# Reading a nanobody interface through its mutations

The target is a polymerase beta nucleotidyltransferase domain-containing protein from the candidate phyla of Bacteria.

Target sequence: MSKADVKKIVKKYAKNLHKSDFPFSAIYLFGSHVTGKARKWSDIDVAVISNKLKGNKEKNILRLWQLRRDIDTRIEPLGFTVREFQNDEDPMVYEIRKTGIRIM

Starting nanobody, numbered sequentially along the chain: QLQLVESGGGLVQPGGSLRLSCEASGFTVEDYLEAWYRQAPGKQRELVAFIRRGHIIIYADSVKGRFTISRDNAKNTVYLQMNSLRPEDTAIYYCAKSLSKEYWFGLGYWGKGTPVTVSS

Structure prediction before any mutation:
């Protein structure tokens, strides 16, 4: 699967979030599909930056997982508030900022 | 239940090398993320390097090319090989792990730290 194909899948996911009243400030693709080390069944790591996660975080994270269902079940969403995404001590934030591709 | 123990710190001259070890005990589940941090006196703790899912390796710019993170699965141990050490590398070094694929709670497990002093 090409990086261009993965970007299209992530754009579809982002559109589905928007259509489903899940607002976001940014969407990033990261992980093995960005570094070129993806395998045939590699997960599609997607970061969703959204202040909706300031409220009931567990429910909203579950919603991110539910909304991948009709798009691609390899999508593994990771959610951050805007403030959380500024924390360079968080290794996931560091990875995404250093190597990720902003899709939206 | 999971315990992390760092070792291998000490006093070393500039230009020298040290290998830090982080041995994990009391768990049998897959590791999602394994990291080294450091904190110098009077400074904020900073990320040094990490391995995610056993193969995604990231280094802080300040250590890239000098430090190498690696894992020995048989020993359940993560290493930080530190070469070309500088006085600015002086800090307490901590290992940390997350077991969660979803990363809901950040790094849930931390060692007590091992001090490294780089001095003439």
């Amino acid at each position: 699967m090409s990086k261009a194909d993965v970007k299209k899948i992530v754009k579809k996911y982002a559109k589905n979030l928007h259509k489903s009243d899940f607002p976001f400030s940014a969407i990033y693709l990261f992980g093995s599909h960005v570094t070129g080390k993806a395998r045939k069944w590699s997960d599609i790591d997607v970061a969703v930056i959204s202040n909706k996660l300031k409220g009931n975080k567990e429910k909203n994270i579950l919603r991110l997982w539910q909304l991948r269902r009709d798009i691609d079940t390899r999508i593994e969403p990771l959610g951050f508030t805007v403030r959380e995404f500024q924390n360079d001590e968080d290794p996931m934030v560091y990875e995404i900022r250093k190597t990720g591709i902003r899709i939206m | 239940q999971l315990q992390l123990v760092e070792s291998g710190g000490g006093l070393v001259q500039p230009g020298g090398s040290l290998r830090l070890s982080c041995e994990a005990s009391g768990f049998t589940v897959e590791d999602y993320l394994e990291a080294w941090y450091r904190q110098a006196p009077g400074k904020q703790r900073e990320l040094v390097a990490f391995i995610r899912r056993g193969h995604i390796i990231i280094y802080a710019d300040s250590v890239k090319g000098r430090f190498t993170i690696s894992r020995d699965n048989a020993k359940n141990t993560v290493y930080l090989q530190m070469n070309s050490l500088r006085p600015e590398d002086t800090a307490i070094y901590y290992c940390a792990k997350s077991l969660s694929k979803e990363y809901w709670f950040g790094l849930g497990y931390w060692g007590k730290g091992t001090p490294v002093t780089v001095s003439s």

All structures and binding effects described here are computed, and none has been measured.

## CDR2 and the target's Glu95

The first trial is R52P. The binder's Arg52, in CDR2, lies against the target's Phe30 and Met92 and forms salt bridges with Asp45 and Glu95. Our calculations indicate that R52P strongly disfavors complex formation, so the starting design remains the parent, the design on which the next mutation is made. The variant cannot be placed reliably. Proline offers no charge for the salt bridges and may also distort the backbone.

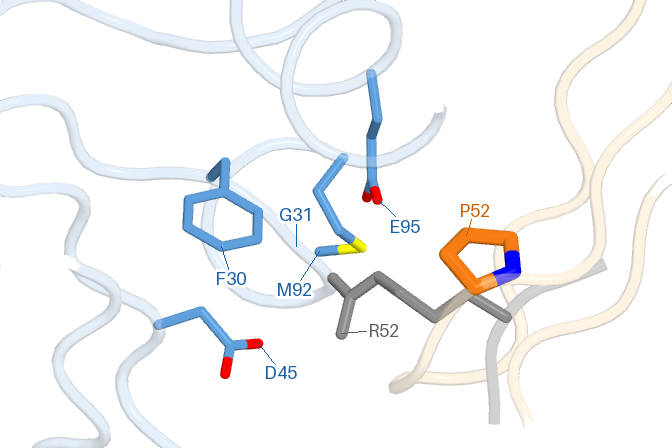
R52P near the target's Phe30, Asp45, Met92 and Glu95, with the old side chain gray, the new one orange and target residues blue. Dashes in these pictures mark polar contacts in a single prediction; the description keeps to bonds found in a majority of the models.

R52Q replaces the same salt-bridging arginine with glutamine. After this mutation, the binder is predicted to bind much more loosely than the parent. Its position is again uncertain. Glutamine can form hydrogen bonds, but a neutral amide is probably a poor substitute beside acidic partners.

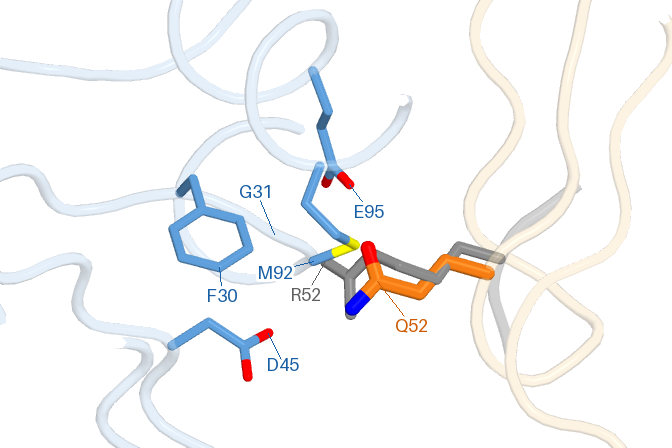
R52Q beside the target's Phe30, Asp45, Met92 and Glu95.

## CDR3 near the target's Glu76 and Pro91

K101E reverses the charge of the binder's Lys101, which forms a salt bridge with the target's Glu76. Under K101E, predicted affinity goes down, and the parent stays. No dependable complex emerges, but a likely cause is repulsion between the new glutamate and Glu76.

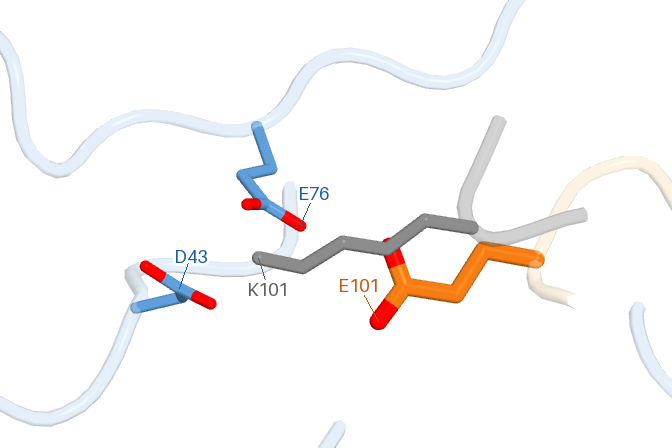
K101E with the target's Asp43 and Glu76.

L107M changes the binder's Leu107, which rests on the target's Pro91. Our calculations indicate that it favors complex formation, and the variant becomes the parent. Met107 keeps the Pro91 contact, while the binder's Tyr103 gains one with the target's Ile61. The flexible, unbranched methionine may let CDR3 settle more comfortably.

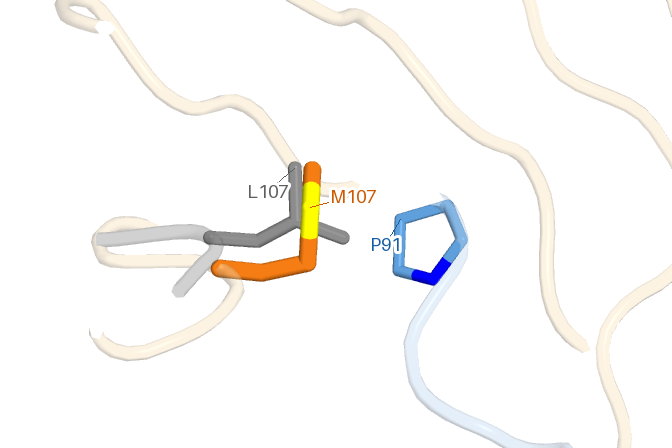
L107M beside the target's Pro91.

## CDR1 at the edge of the interface

E34M alters the binder's Glu34, which has no consistent contact with the target. After E34M, the modelled binder likely binds tighter, and the mutation joins L107M in the parent. Met34 makes no lasting contact either. The binder's Lys101 even loses salt bridges to the target's Asp45 and Glu76, and its Tyr103 leaves Ile61. The contacts do not explain the gain, though methionine may suit the nanobody's own fold better.

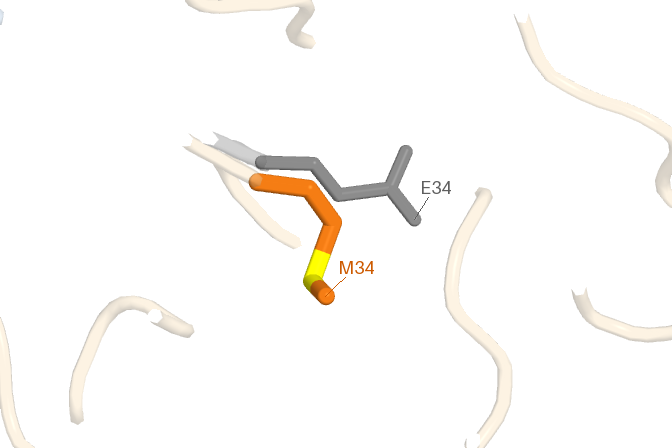
E34M, with no target residue near enough to draw.

## Aromatic and charged side chains of CDR3 and CDR2

Y103F+W104M changes neighboring aromatics in CDR3. Tyr103 hydrogen-bonds to the target's Asp90 and lies against Asp90 and Met92, while Trp104 covers Ile61, Leu62 and Trp65 on a target helix. Under this pair, computed affinity drops steeply, and neither mutation is kept. The binding geometry is unresolved. Losing the tyrosine hydroxyl, the broad tryptophan ring or both could be responsible.

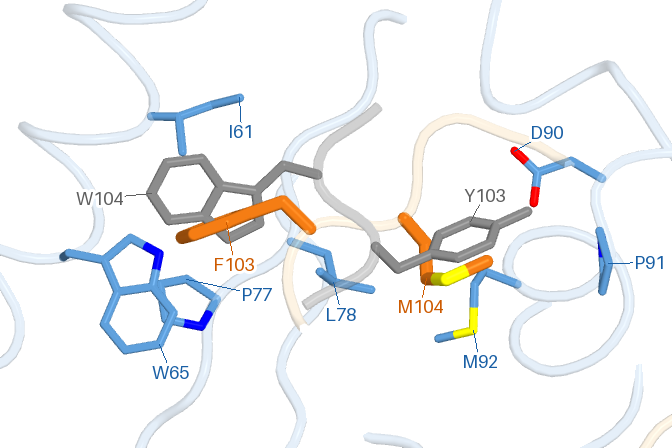
Y103F+W104M among target residues including Ile61, Trp65, Asp90 and Met92.

E102K reverses the charge of the binder's Glu102, which only grazes the target's Leu78. Our calculations indicate that it is roughly neutral toward complex formation, so the parent stands. Lys102 meets the target's Trp65, while the binder's Phe105 loses contact with the target's Lys57. These changes may offset each other.

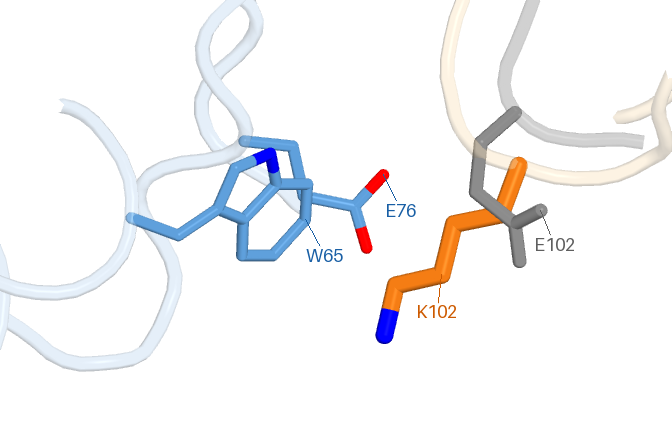
E102K with the target's Trp65 and Glu76.

R52L returns to the binder's Arg52, which in this parent touches the target's Met92 and pairs with Glu95. After R52L, the binder is expected to bind far more loosely, and arginine stays. The model gives no trustworthy placement. Leucine could suit Met92, but presumably cannot make up for the salt bridge.

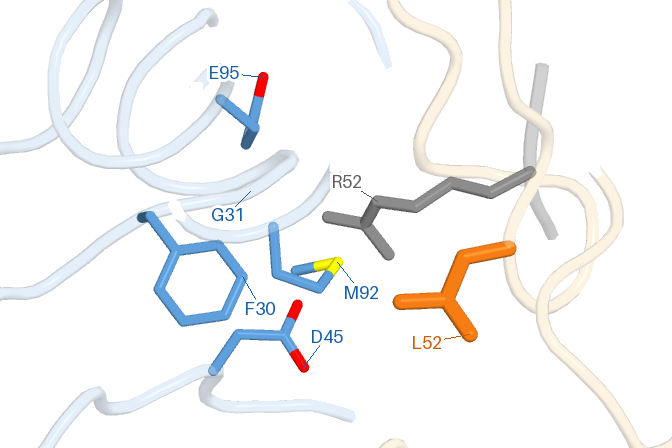
R52L near the target's Phe30, Asp45, Met92 and Glu95.

W104H puts a smaller, more polar ring where the binder's Trp104 meets the target's Ile61, Leu62 and Trp65. Under W104H, predicted affinity falls sharply, and the mutation is dropped. His104 still reaches Ile61 and Trp65 but loses Leu62, and the binder's Phe105 now touches Ile61. Histidine probably covers this hydrophobic patch poorly.

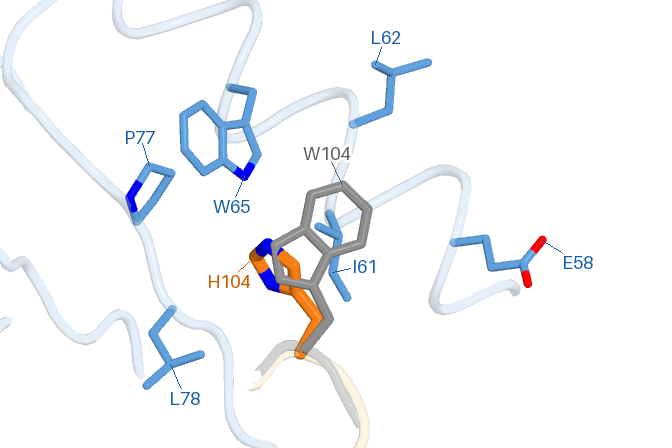
W104H facing the target's Glu58, Ile61, Leu62 and Trp65.

R52K swaps one positive side chain for another where the binder meets the target's Met92 and Glu95. Our calculations indicate that it strongly disfavors complex formation, leaving the parent unchanged. No reliable arrangement is found. Charge alone seems insufficient, and arginine's longer reach and flat, hydrogen-bonding guanidinium group may be what counts.

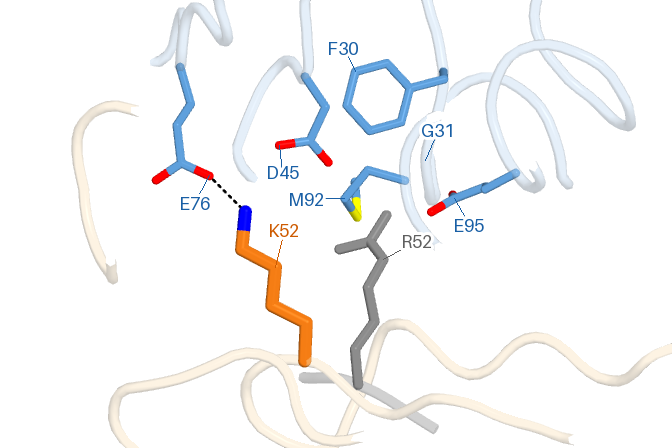
R52K with the target's Asp45, Glu76, Met92 and Glu95.

W104V replaces the binder's tryptophan against the target's Ile61, Leu62 and Trp65 with a small, branched side chain. After W104V, the modelled binder likely binds more loosely, and the parent keeps Trp104. Val104 reaches only Ileoside contact aside, namely Ile61. The penalty is milder than with histidine, which suggests that nonpolar character matters here as well as size.

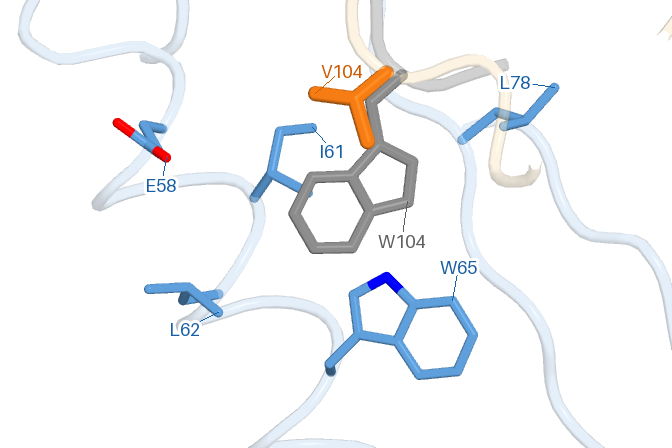
W104V facing the target's Ile61, Leu62 and Trp65.

R52W puts a large aromatic in place of the binder's arginine beside the target's Met92 and Glu95. Under R52W, computed affinity goes far down, and the variant is set aside. Its contacts cannot be read with confidence. Like the earlier replacements, tryptophan apparently cannot reproduce arginine's combination of charge and shape.

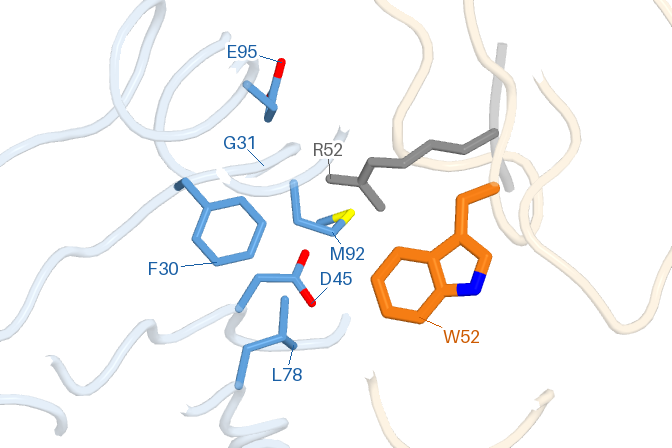
R52W near the target's Phe30, Leu78, Met92 and Glu95.

F50Y+R53D changes two CDR2 residues. Phe50 lies against the target's Pro91 and Glu95, and Arg53 forms salt bridges with the target's Asp43 and Glu76. Our calculations indicate that the pair heavily disfavors complex formation, so neither is carried forward. The complex is poorly defined. Asp53 may repel the acidic partners, or the Tyr50 hydroxyl may crowd the interface, but this trial cannot separate the effects.

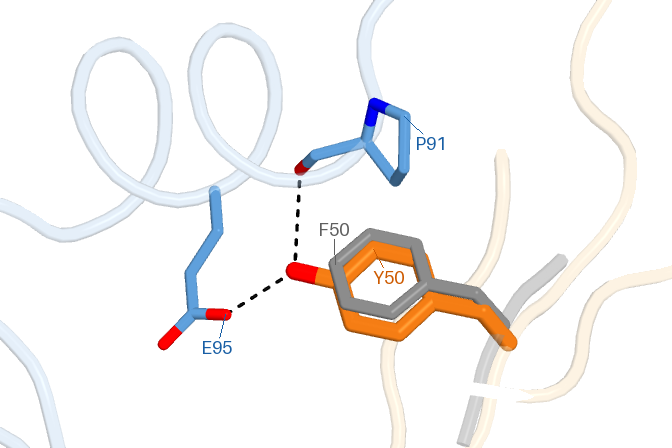
F50Y beside the target's Pro91 and Glu95.

## CDR3 around the target's Asp90

E102K+G106S alters the binder's Glu102 and Gly106, which brush the target's Leu78 and Asp90, respectively. After both mutations, the binder is predicted to bind much more loosely, and the parent stays. No clear binding mode emerges. Because E102K alone is about neutral, G106S is the likelier cause, perhaps because the loop needs glycine's small size or backbone freedom.

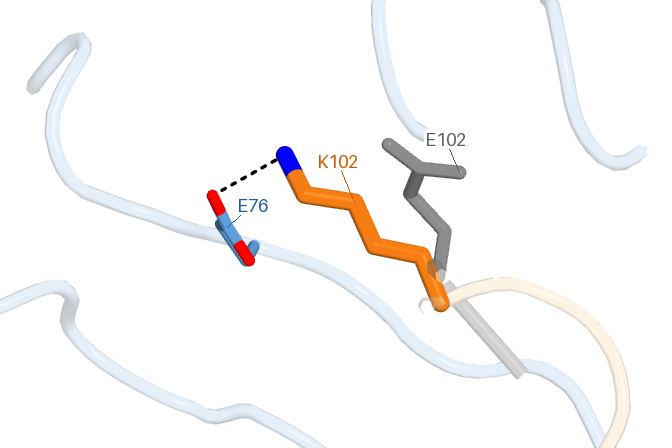
E102K with the target's Glu76.

G106L changes only that glycine, at the edge of the target's Asp90. Under G106L, predicted affinity drops a long way, and Gly106 is retained. The variant has no dependable placement. Together with the serine result, this suggests a tight space or turn that accommodates side chains badly.

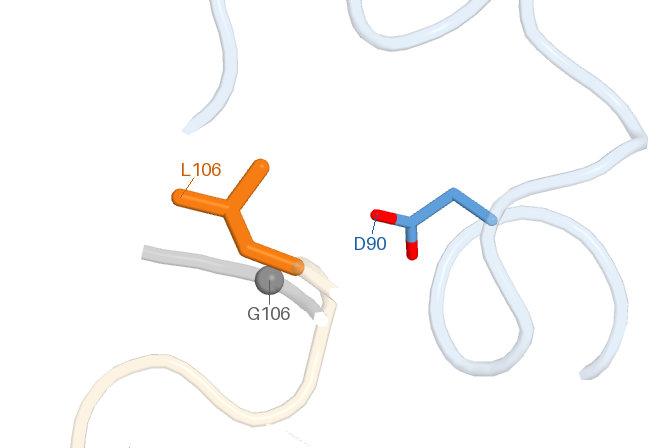
G106L near the target's Asp90, with the variant laid onto the earlier design's pose.

Y103G+M107L removes the binder's Tyr103 side chain from the target's Asp90 and Met92, and returns Met107, on the target's Pro91, to leucine. Our calculations indicate that the pair strongly disfavors complex formation, and it is not kept. Neither new residue holds a stable contact, although the binder's Arg52 gains a salt bridge to the target's Asp45 and its Ile56 meets the target's Ser32. Leucine has already fared worse than methionine here, and losing the tyrosine probably adds to the cost.

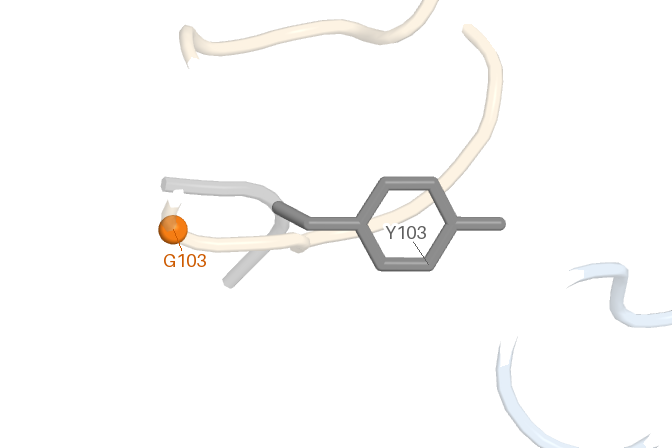
Y103G with the old binder laid onto the new pose and no target residue close enough to draw.

## The rim of the interface

I57T+S100D changes Ile57 in CDR2 and Ser100 in CDR3, neither of which consistently touches the target. After this pair, the binder is expected to bind tighter, and both mutations enter the parent. The new residues also lack steady contacts. Elsewhere, the binder's Tyr59 gains a backbone hydrogen bond to the target's Tyr94, while its Arg53 loses the salt bridges to Asp43 and Glu76. The loops may sit differently, but neither mutation can be credited alone.

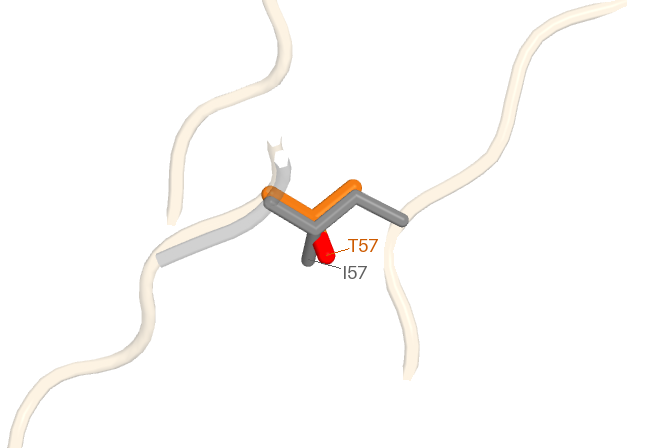
I57T, with no target residue within drawing distance.

A35M enlarges Ala35 in CDR1, which lightly contacts the target's Pro91. Under A35M, computed affinity falls steeply, and the parent is unchanged. The binder cannot be positioned with confidence. Methionine may crowd Pro91 or displace the binder side chains around it.

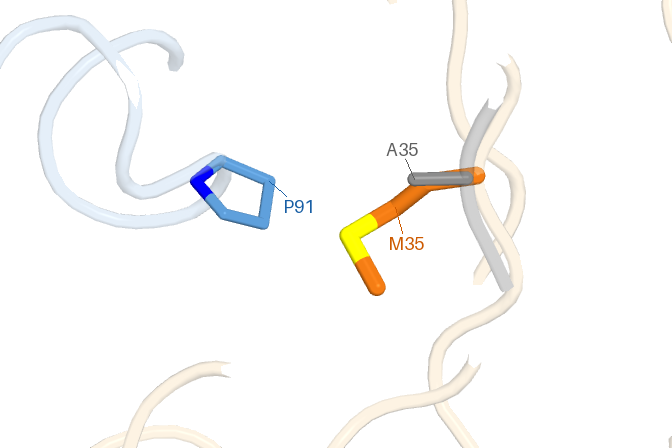
A35M beside the target's Pro91.

## CDR3 on the target's Ile61 helix

W104L replaces the binder's Trp104, which now lies against the target's Glu58, Ile61 and Leu62 and makes a backbone hydrogen bond with Lys57. Our calculations indicate that it disfavors complex formation, so tryptophan stays. Leu104 keeps the hydrogen bond and the Ile61 contact but loses Glu58 and Leu62, while the binder's Phe50 regains contact with the target's Glu95. Like valine, leucine is nonpolar but probably too small to span the patch.

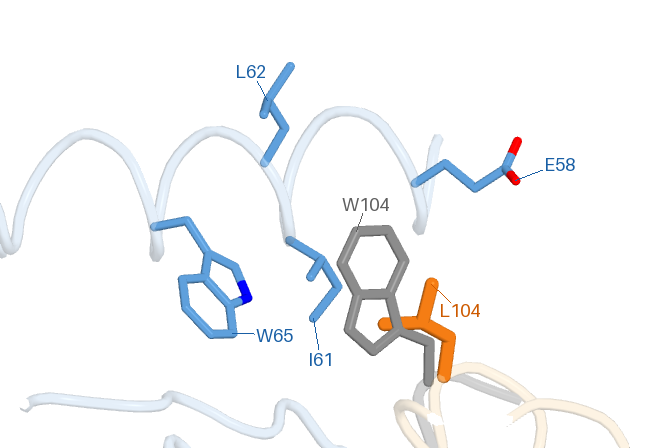
W104L facing the target's Glu58, Ile61, Leu62 and Trp65.

## The whole interface

The best design carries E34M+I57T+S100D+L107M and is predicted to bind far better than the start, with a confidently modelled interface.

Final sequence: QLQLVESGGGLVQPGGSLRLSCEASGFTVEDYLMAWYRQAPGKQRELVAFIRRGHITIYADSVKGRFTISRDNAKNTVYLQMNSLRPEDTAIYYCAKSLDKEYWFGMGYWGKGTPVTVSS

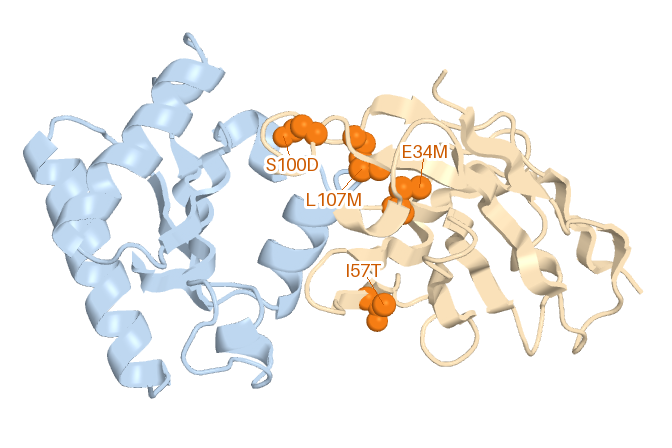
The final complex, with the target pale blue, the binder pale orange and side chains that differ from the start as orange spheres.

The predictions favor a binder that covers the target's helix from Pro91 to Lys98. The binder's Leu33, Leu47, Phe50 and Met107 surround Pro91 with nonpolar side chains, and its Ile58 lies along Tyr94 and Glu95. Polar links run from the binder's Tyr37 to the target's Glu89 backbone, from Tyr59 to Tyr94 and Lys98, and from Asp61 to Lys98. Most of these binder positions are untested by mutation.

Among the tested binder positions, the predictions favor arginine at 52 to pair with Glu95, tryptophan at 104 to cover the Ile61 helix, and methionine over leucine at 107. They favor small residues at 35 and 106. Tyrosine at 103 also appears preferred, though it is only changed in pairs. Away from direct contact, they favor Met34 and the combination of Thr57 with Asp100.

The changes they disfavor are replacing Arg52, even with lysine, making position 104 smaller or more polar, adding bulk at Ala35 or Gly106, and placing an acidic residue at 101, or possibly 53, near the target's Asp43 and Glu76.